# Designing a minibinder for a Rhodothermales DUF6916 domain-containing protein

Target sequence: MSTLSKREHFEGKEGMTLKVHLDEQTTAELTQIDYNDKSNEQVDGFSAVFEGPVDQAFDQDLHRVEHPDAGPGELFLVPVVGGDPQKRHYELTVANLKDKPPGGDTKGE

Starting binder: PNERAYRERLALLIAYIEDPTPENLREGRRVKDELWELVRNEPDYRFYANIYIAMFLREVRAAEQ

Structure prediction before any mutation:
């Protein structure tokens, strides 16, 4: 399953509409409104903020989504506080740890 | 900003990601919620915590297959 981990699918893409599957028959449409590079020596990553309709709320989870260019995938989306009470806001986090082993015997564990 | 509580929960969640037994996944569900409560209003801590929460949830999904 693709995790949609590529920076190029979100960087500079404000206004893009992401479809989020709430169940087998229902989708919510989110609009990207912000992008933040979060990369440093420990992490290769970014965050993005999306806004969506107030009446189609969903919880923090790994959600199935449809990206208009990259197709289907899975993204971690978290409800966050935004300034506009007529919208819901969600934060996307995508990151790969640079020096963290995936598990097993390594120096420093 | 209880730094000790944050670090303890993060360490537990990382350990459960590395050894996702059924008991560890059950405990991890509680631990991730406690971690979120500690960081939800702290944007920089929240970004870091969300990396591990997402990794943990992927382990949960893998175990449910």
């Amino acid at each position: 399953m693709s995790t949609l981990s590529k920076r190029e699918h979100f960087e500079g893409k404000e206004g893009m509409t992401l479809k989020v599957h709430l169940d087998e028959q229902t989708t919510a449409e989110l609009t990207q409104i912000d992008y933040n590079d979060k990369s440093n020596e420990q992490v290769d990553g970014f965050s993005a903020v999306f806004e969506g309709p107030v009446d189609q709320a969903f919880d923090q989870d790994l959600h199935r989504v449809e990206h208009p260019d990259a197709g289907p995938g899975e993204l971690f989306l978290v409800p966050v506080v935004g300034g506009d009470p007529q919208k819901r806001h969600y934060e996307l986090t995508v990151a790969n740890l640079k020096d963290k082993p995936p598990g097993g015997d390594t120096k420093g564990e | 900003p209880n730094e000790r509580a944050y670090r303890e929960r993060l360490a537990l969640l990382i350990a459960y990601i590395e050894d996702p037994t059924p008991e560890n996944l059950r405990e991890g569900r509680r631990v991730k919620d406690e971690l979120w409560e500690l960081v939800r209003n702290e944007p920089d801590y929240r970004f870091y915590a969300n990396i591990y929460i997402a990794m943990f949830l992927r382990e949960v999904r893998a175990a449910e297959q």

The structures and binding effects described here may be plausible, but they are computed and have not been measured.

## The third helix and its neighbours

Problem 1. Binder Asn50 rests on target Phe76 and Thr93. Binder Arg61 forms a salt bridge with target Asp61, packs against Leu62 and hydrogen-bonds to its backbone. What verdict would you give Asn50Met with Arg61Glu?

Solution. Unfavourable: predicted binding falls far below that of the parent, the best design so far. No reliable complex emerges. Glutamate may repel target Asp61, and methionine may crowd its site.

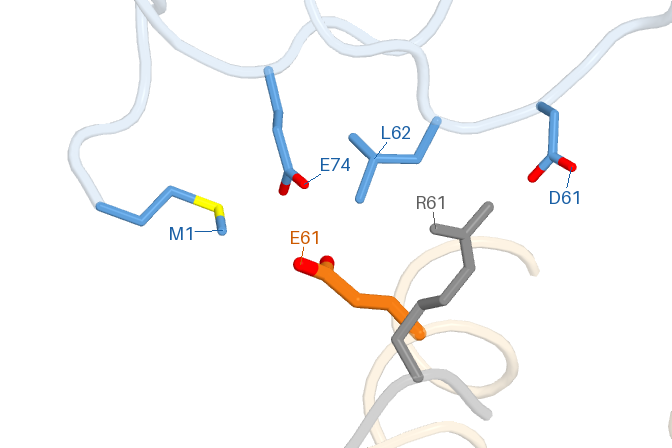
Arg61Glu near target Asp61, Leu62 and Glu74, with the old side chain gray, the new one orange and target residues blue. These views use one predicted model apiece and draw its polar contacts as dashes; the text follows the consensus of the predictions, so the two can differ.

Problem 2. Binder Lys32 grazes target Gln60, while binder Phe47 lies against target Lys38, Val43, Phe46 and Thr93. True or false: Lys32His with Phe47Ile boosts affinity.

Solution. False; predicted affinity drops sharply, and the binder's placement is uncertain. Isoleucine may cover less of this broad patch than a flat ring does.

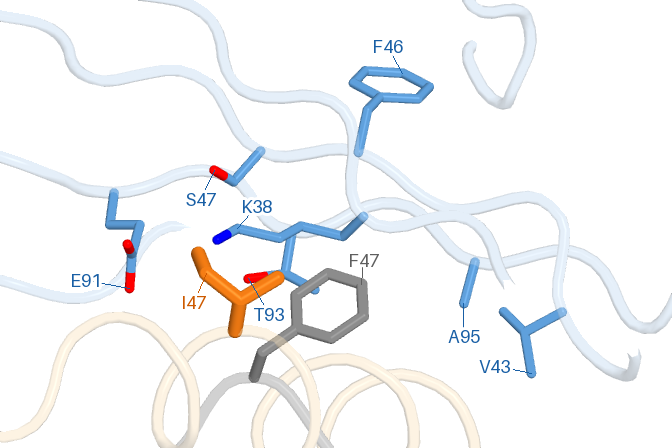
Phe47Ile among target Lys38, Val43, Phe46 and Thr93.

Problem 3. Binder Tyr48 touches target Val43, Ile53 touches target Phe76, and Arg61 pairs with target Asp61. What is the expected effect of Tyr48Phe, Ile53Trp and Arg61Glu?

Solution. They are expected to diminish binding greatly, leaving no dependable pose. Charge reversal is again a suspect, as is tryptophan's bulk.

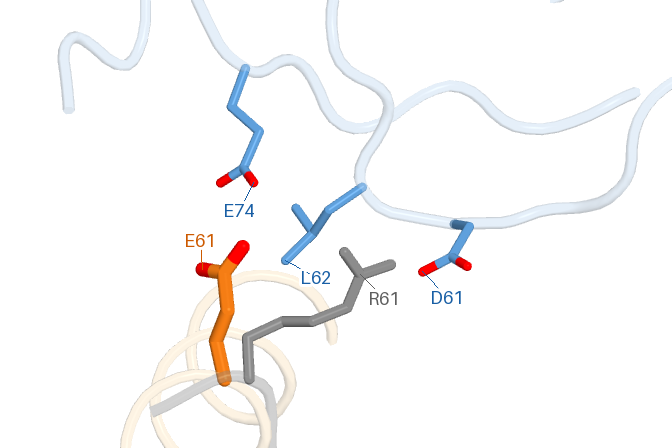
Arg61Glu, overlaid on the parent's pose, beside target Asp61, Leu62 and Glu74.

Problem 4. Binder Leu57 packs against target Leu62 and Phe76, while Tyr48 and Ile53 meet target Val43 and Phe76 respectively. Is the binder worse after Tyr48Phe, Ile53Phe and Leu57Asn?

Solution. Yes, it is predicted to bind far worse, with no clear docking position. Polar asparagine probably suits those hydrophobic partners poorly, though the other substitutions may contribute.

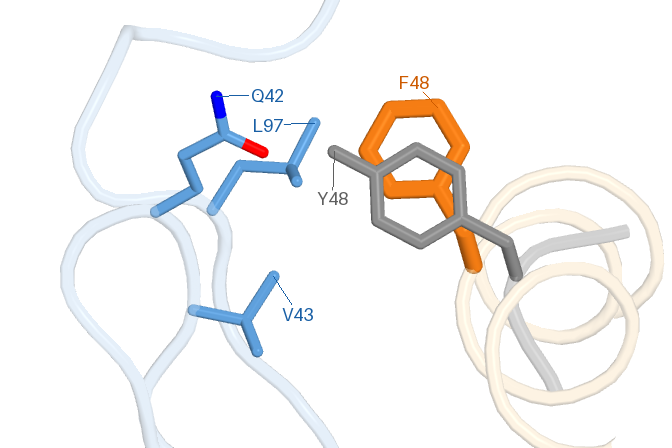
Tyr48Phe near target Gln42, Val43 and Leu97.

## Position 50 and the supporting helices

Problem 5. Binder Glu18 has no lasting target contact, and Asn50 sits on target Phe76 and Thr93. Is Glu18Arg with Asn50Asp a gain-of-affinity change?

Solution. No, it greatly reduces predicted affinity, and the complex cannot be modelled reliably. Burying aspartate's charge beside an aromatic ring, near target Glu91, could be costly.

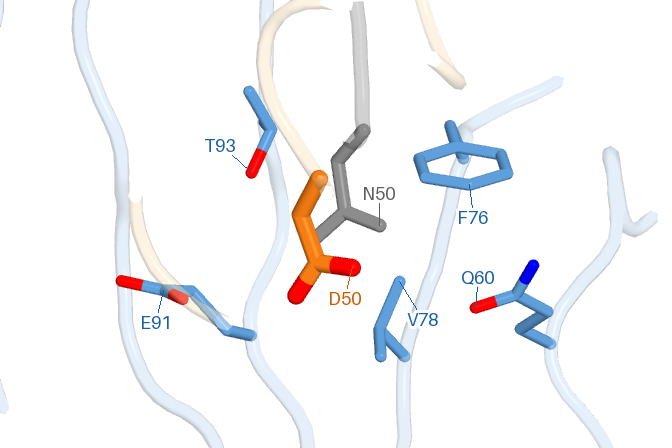
Asn50Asp near target Phe76, Glu91 and Thr93.

Problem 6. Binder Ile14 has no steady partner, Lys32 brushes target Gln60, and Asn50 contacts target Phe76 and Thr93. What verdict would you give Ile14Asp, Lys32Arg and Asn50Ser?

Solution. Favourable: predicted binding goes up, and this design becomes the parent. Asp14 forms a salt bridge with target Lys100, despite lying near the like-charged Asp105. Arg32 still only brushes Gln60, and Ser50 keeps asparagine's partners. The new bridge and a small, neutral residue at 50 may both help, but their effects cannot be separated.

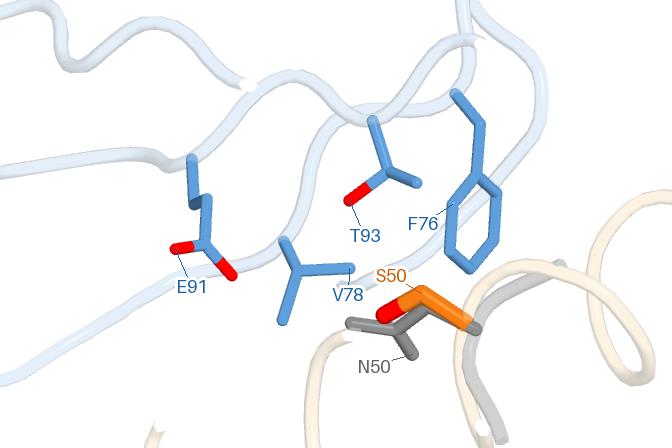
Asn50Ser near target Phe76, Val78, Glu91 and Thr93.

## The Val43 and Phe76 patches

Problem 7. Binder Tyr48 now hydrogen-bonds to target Asn40 besides touching Val43. Binder Arg32 and Met55 skim target Gln60 and Leu97 respectively. True or false: Arg32Lys, Tyr48Phe and Met55Leu boost affinity.

Solution. False; modelled affinity goes down steeply. Phe48 packs on target Val43 and Leu97 without the hydrogen bond, while Lys32 and Leu55 lose steady contact. These small losses do not clearly explain so large a drop.

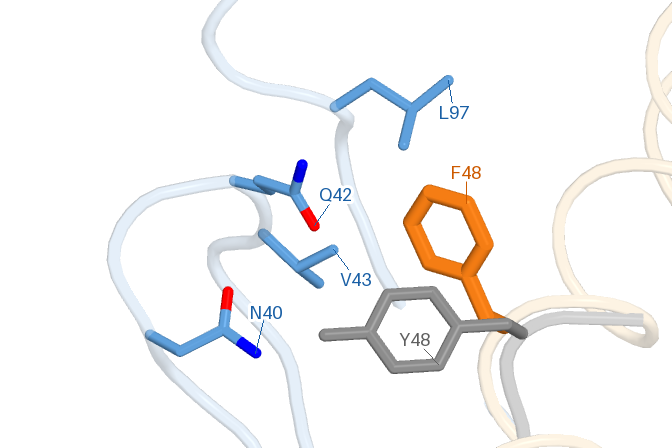
Tyr48Phe beside target Asn40, Val43 and Leu97.

Problem 8. Binder Arg46 touches target Val80 and forms a salt bridge with Glu91. Binder Ile51 nestles among target Val43, Ala95 and Leu97. What should Arg46Gly with Ile51Lys do to binding?

Solution. Expect much weaker binding. No trustworthy pose remains. Glycine removes the bridge and may loosen the helix, while lysine brings charge to a hydrophobic patch.

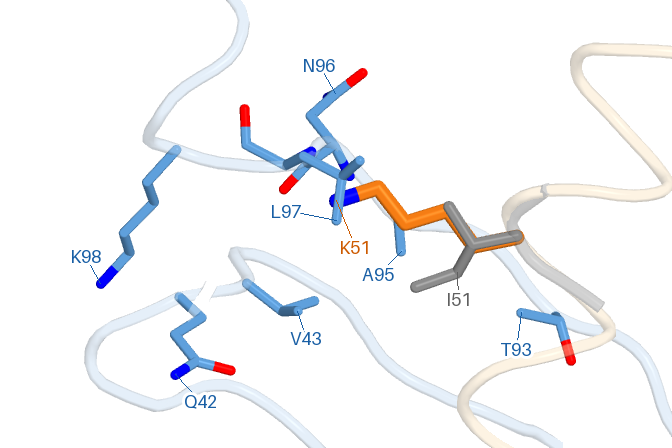
Ile51Lys, overlaid on the parent's pose, near target Val43, Ala95 and Leu97.

Problem 9. Binder Tyr48 meets target Asn40 and Val43, Ile53 meets target Gln60 and Phe76, and Arg58 lies against target Leu62. Is the binder worse after Tyr48Gln, Ile53Asn and Arg58Leu?

Solution. Yes, far worse by prediction, and its position is unresolved. The new amides plausibly make poor partners for target Val43 and Phe76.

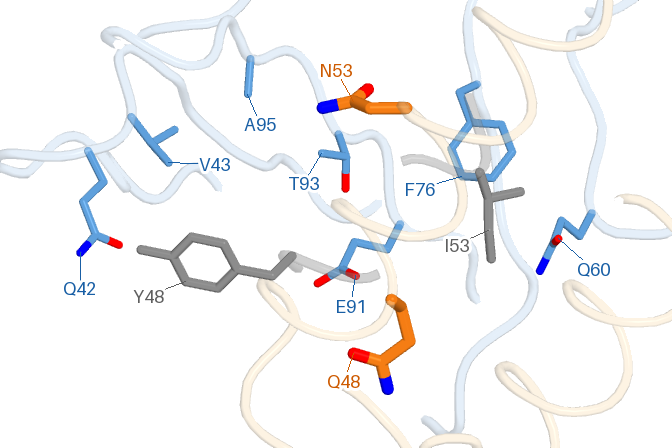
Tyr48Gln and Ile53Asn, overlaid on the parent's pose, with target Val43, Gln60 and Phe76.

Problem 10. Binder Asp14 pairs with target Lys100 close to Asp105, and Ile53 contacts target Gln60 and Phe76. Does Asp14Tyr with Ile53Leu gain affinity?

Solution. No, computed affinity is much reduced. Tyr14 trades the salt bridge for packing on target Pro101, and Leu53 keeps Phe76 but loses Gln60. Either loss could matter.

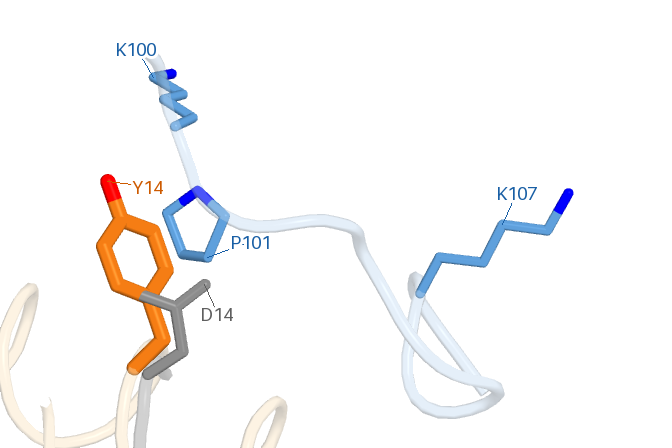
Asp14Tyr near target Lys100, Pro101 and Lys107.

## Position 48 and the surrounding contacts

Problem 11. Binder Trp36 packs against target Val78, and Tyr48 contacts target Asn40 and Val43. What verdict would you give Trp36Arg with Tyr48Met?

Solution. Favourable: predicted binding rises, making this the new parent. Arg36 lies against target Gln60, and Met48 keeps Val43. The hydrogen bond to Asn40 disappears, as does a salt bridge between binder Asp44 and target Lys38, so neither seems essential. Flexible methionine may fit Val43 well, and arginine may suit the polar loop around Gln60.

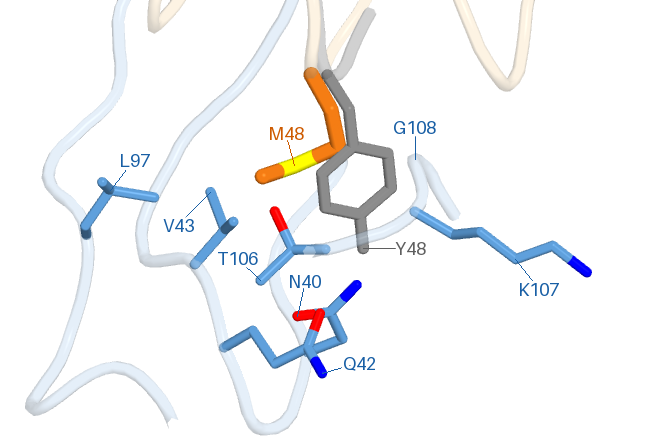
Tyr48Met beside target Asn40, Val43 and Leu97.

Problem 12. Binder Arg7 forms a salt bridge with target Asp105, Met48 touches target Val43, and Arg58 touches target Leu62. True or false: Arg7Tyr, Met48Leu and Arg58Trp boost affinity.

Solution. False; predicted affinity falls a long way. Tyr7 has no steady partner, and Leu48 only grazes target Val43 and Leu97. Trp58 keeps Leu62, but binder Arg61 loses its bridge to target Asp61. Lost charge pairs and looser packing probably add up.

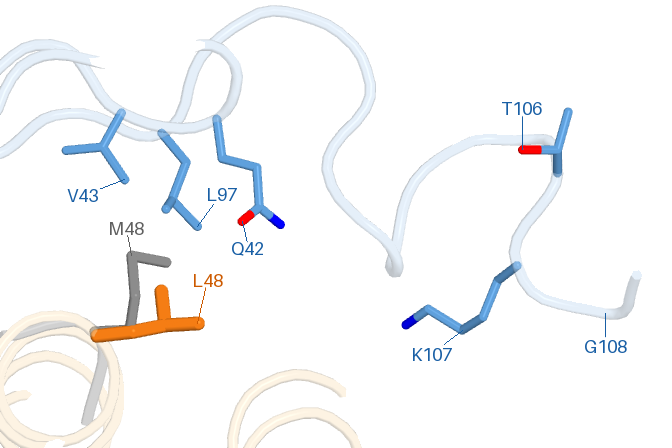
Met48Leu near target Gln42, Val43 and Leu97.

Problem 13. Binder Phe47 covers target Lys38, Val43 and Thr93, and Ala54 faces target Phe76. What effect do you expect from Phe47Met with Ala54Arg?

Solution. They are expected to weaken binding severely, and no convincing complex forms. Methionine, like isoleucine, may be a poor stand-in for the ring, and arginine may not fit alanine's space.

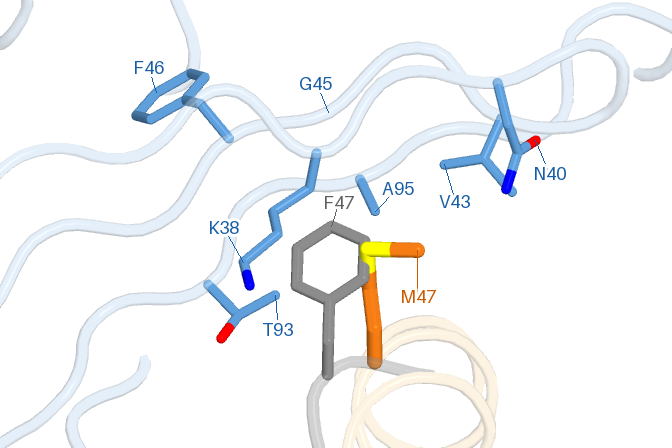
Phe47Met among target Lys38, Val43, Phe46 and Thr93.

Problem 14. Binder Arg46 engages target Val80 and Glu91, and Met48 rests on target Val43. Is the binder worse after Arg46Ile and Met48Thr?

Solution. Yes, it is modelled as far worse, without a dependable pose. Isoleucine cannot pair with Glu91, threonine may fall short of Val43, and both are less suited to helices than the residues they replace.

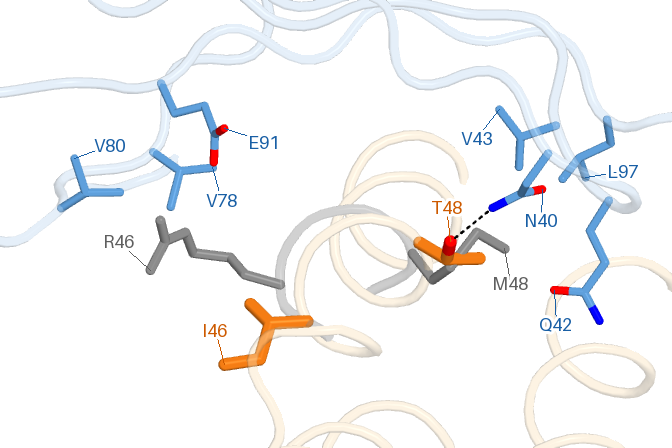
Met48Thr and Arg46Ile with target Val43, Val80 and Glu91.

## The outer helices and the Leu62 contact

Problem 15. Binder Ala5, in the first helix, and Asp33, in the second, make no steady target contact. Is Ala5Glu with Asp33Glu a gain-of-affinity change?

Solution. Yes, predicted affinity improves, and this design becomes the parent. Neither glutamate holds a target contact, but binder Arg32 gains a hydrogen bond to the backbone of target Gln60, and binder Asp44 regains target Lys38. The effect is presumably indirect, perhaps because glutamate at 33 stabilises a helix better than aspartate.

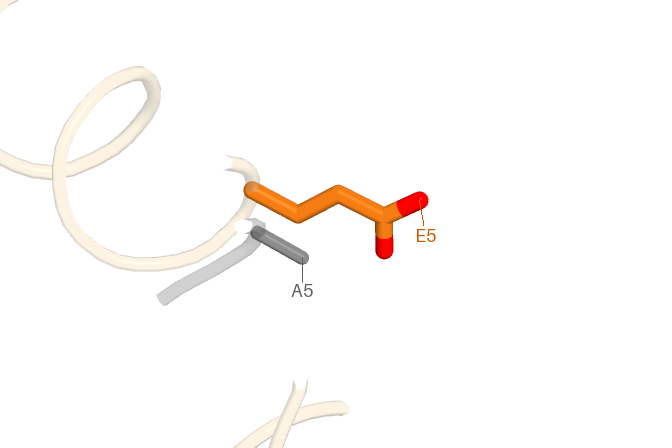
Ala5Glu, with no target residue near enough to be drawn.

Problem 16. Binder Met48 packs against target Val43, and Arg58 against target Leu62. What verdict would you give Met48Leu with Arg58Thr?

Solution. Unfavourable: predicted binding goes down sharply. Leu48 merely skims target Gln42, Val43 and Leu97, and Thr58 scarcely reaches Leu62. Binder Phe47 gains target Phe46, but binder Asp44, Arg46 and Ile53 lose target Lys38, Val80 and Gln60 respectively. The shorter side chains seem to loosen the wider interface.

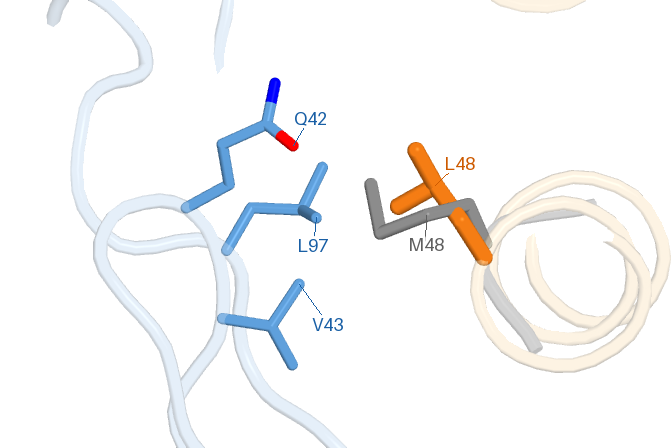
Met48Leu beside target Gln42, Val43 and Leu97.

## What this target wants

Design 15 is the best overall, with a confidently modelled interface and far better predicted binding than the start. It carries Ala5Glu, Ile14Asp, Lys32Arg, Asp33Glu, Trp36Arg, Tyr48Met and Asn50Ser.

Final binder: PNEREYRERLALLDAYIEDPTPENLREGRRVREELRELVRNEPDYRFMASIYIAMFLREVRAAEQ

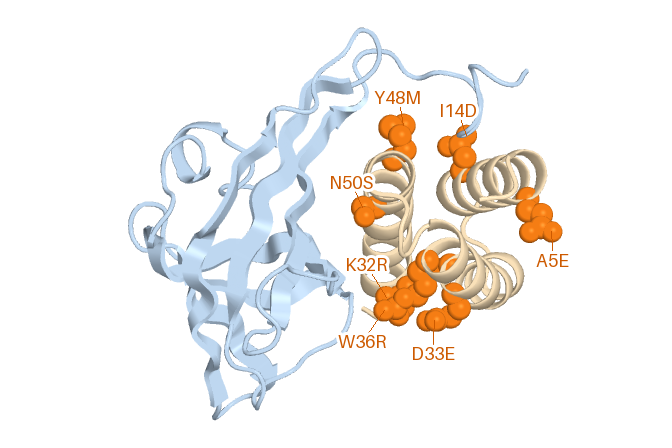
The final complex, with the target pale blue, the binder pale orange and side chains changed from the start as orange spheres.

Every design combines substitutions, so preferences at single positions are inferences. The predictions favour a largely hydrophobic third helix laid across the target's strands. Against the target's Val43 patch, that means aromatic Phe47, flexible Met48 and aliphatic Ile51. Against target Phe76, it means small Ser50 and Ala54 alongside Ile53 and Leu57, with Leu57 and the long Arg58 covering target Leu62.

Around this core, the predictions favour complementary charges: binder Arg36 with target Asp59, Asp44 with Lys38, Arg46 with Glu91, and Arg61 with Asp61 and Glu74. Binder Arg32 adds hydrogen bonds to target Gln60.

They argue against charge at binder positions 50, 51 and 54, extra bulk facing target Phe76, polar replacements for Ile53 or Leu57, shorter side chains in place of Met48, and giving up the ring at 47 or the arginines at 46, 58 and 61.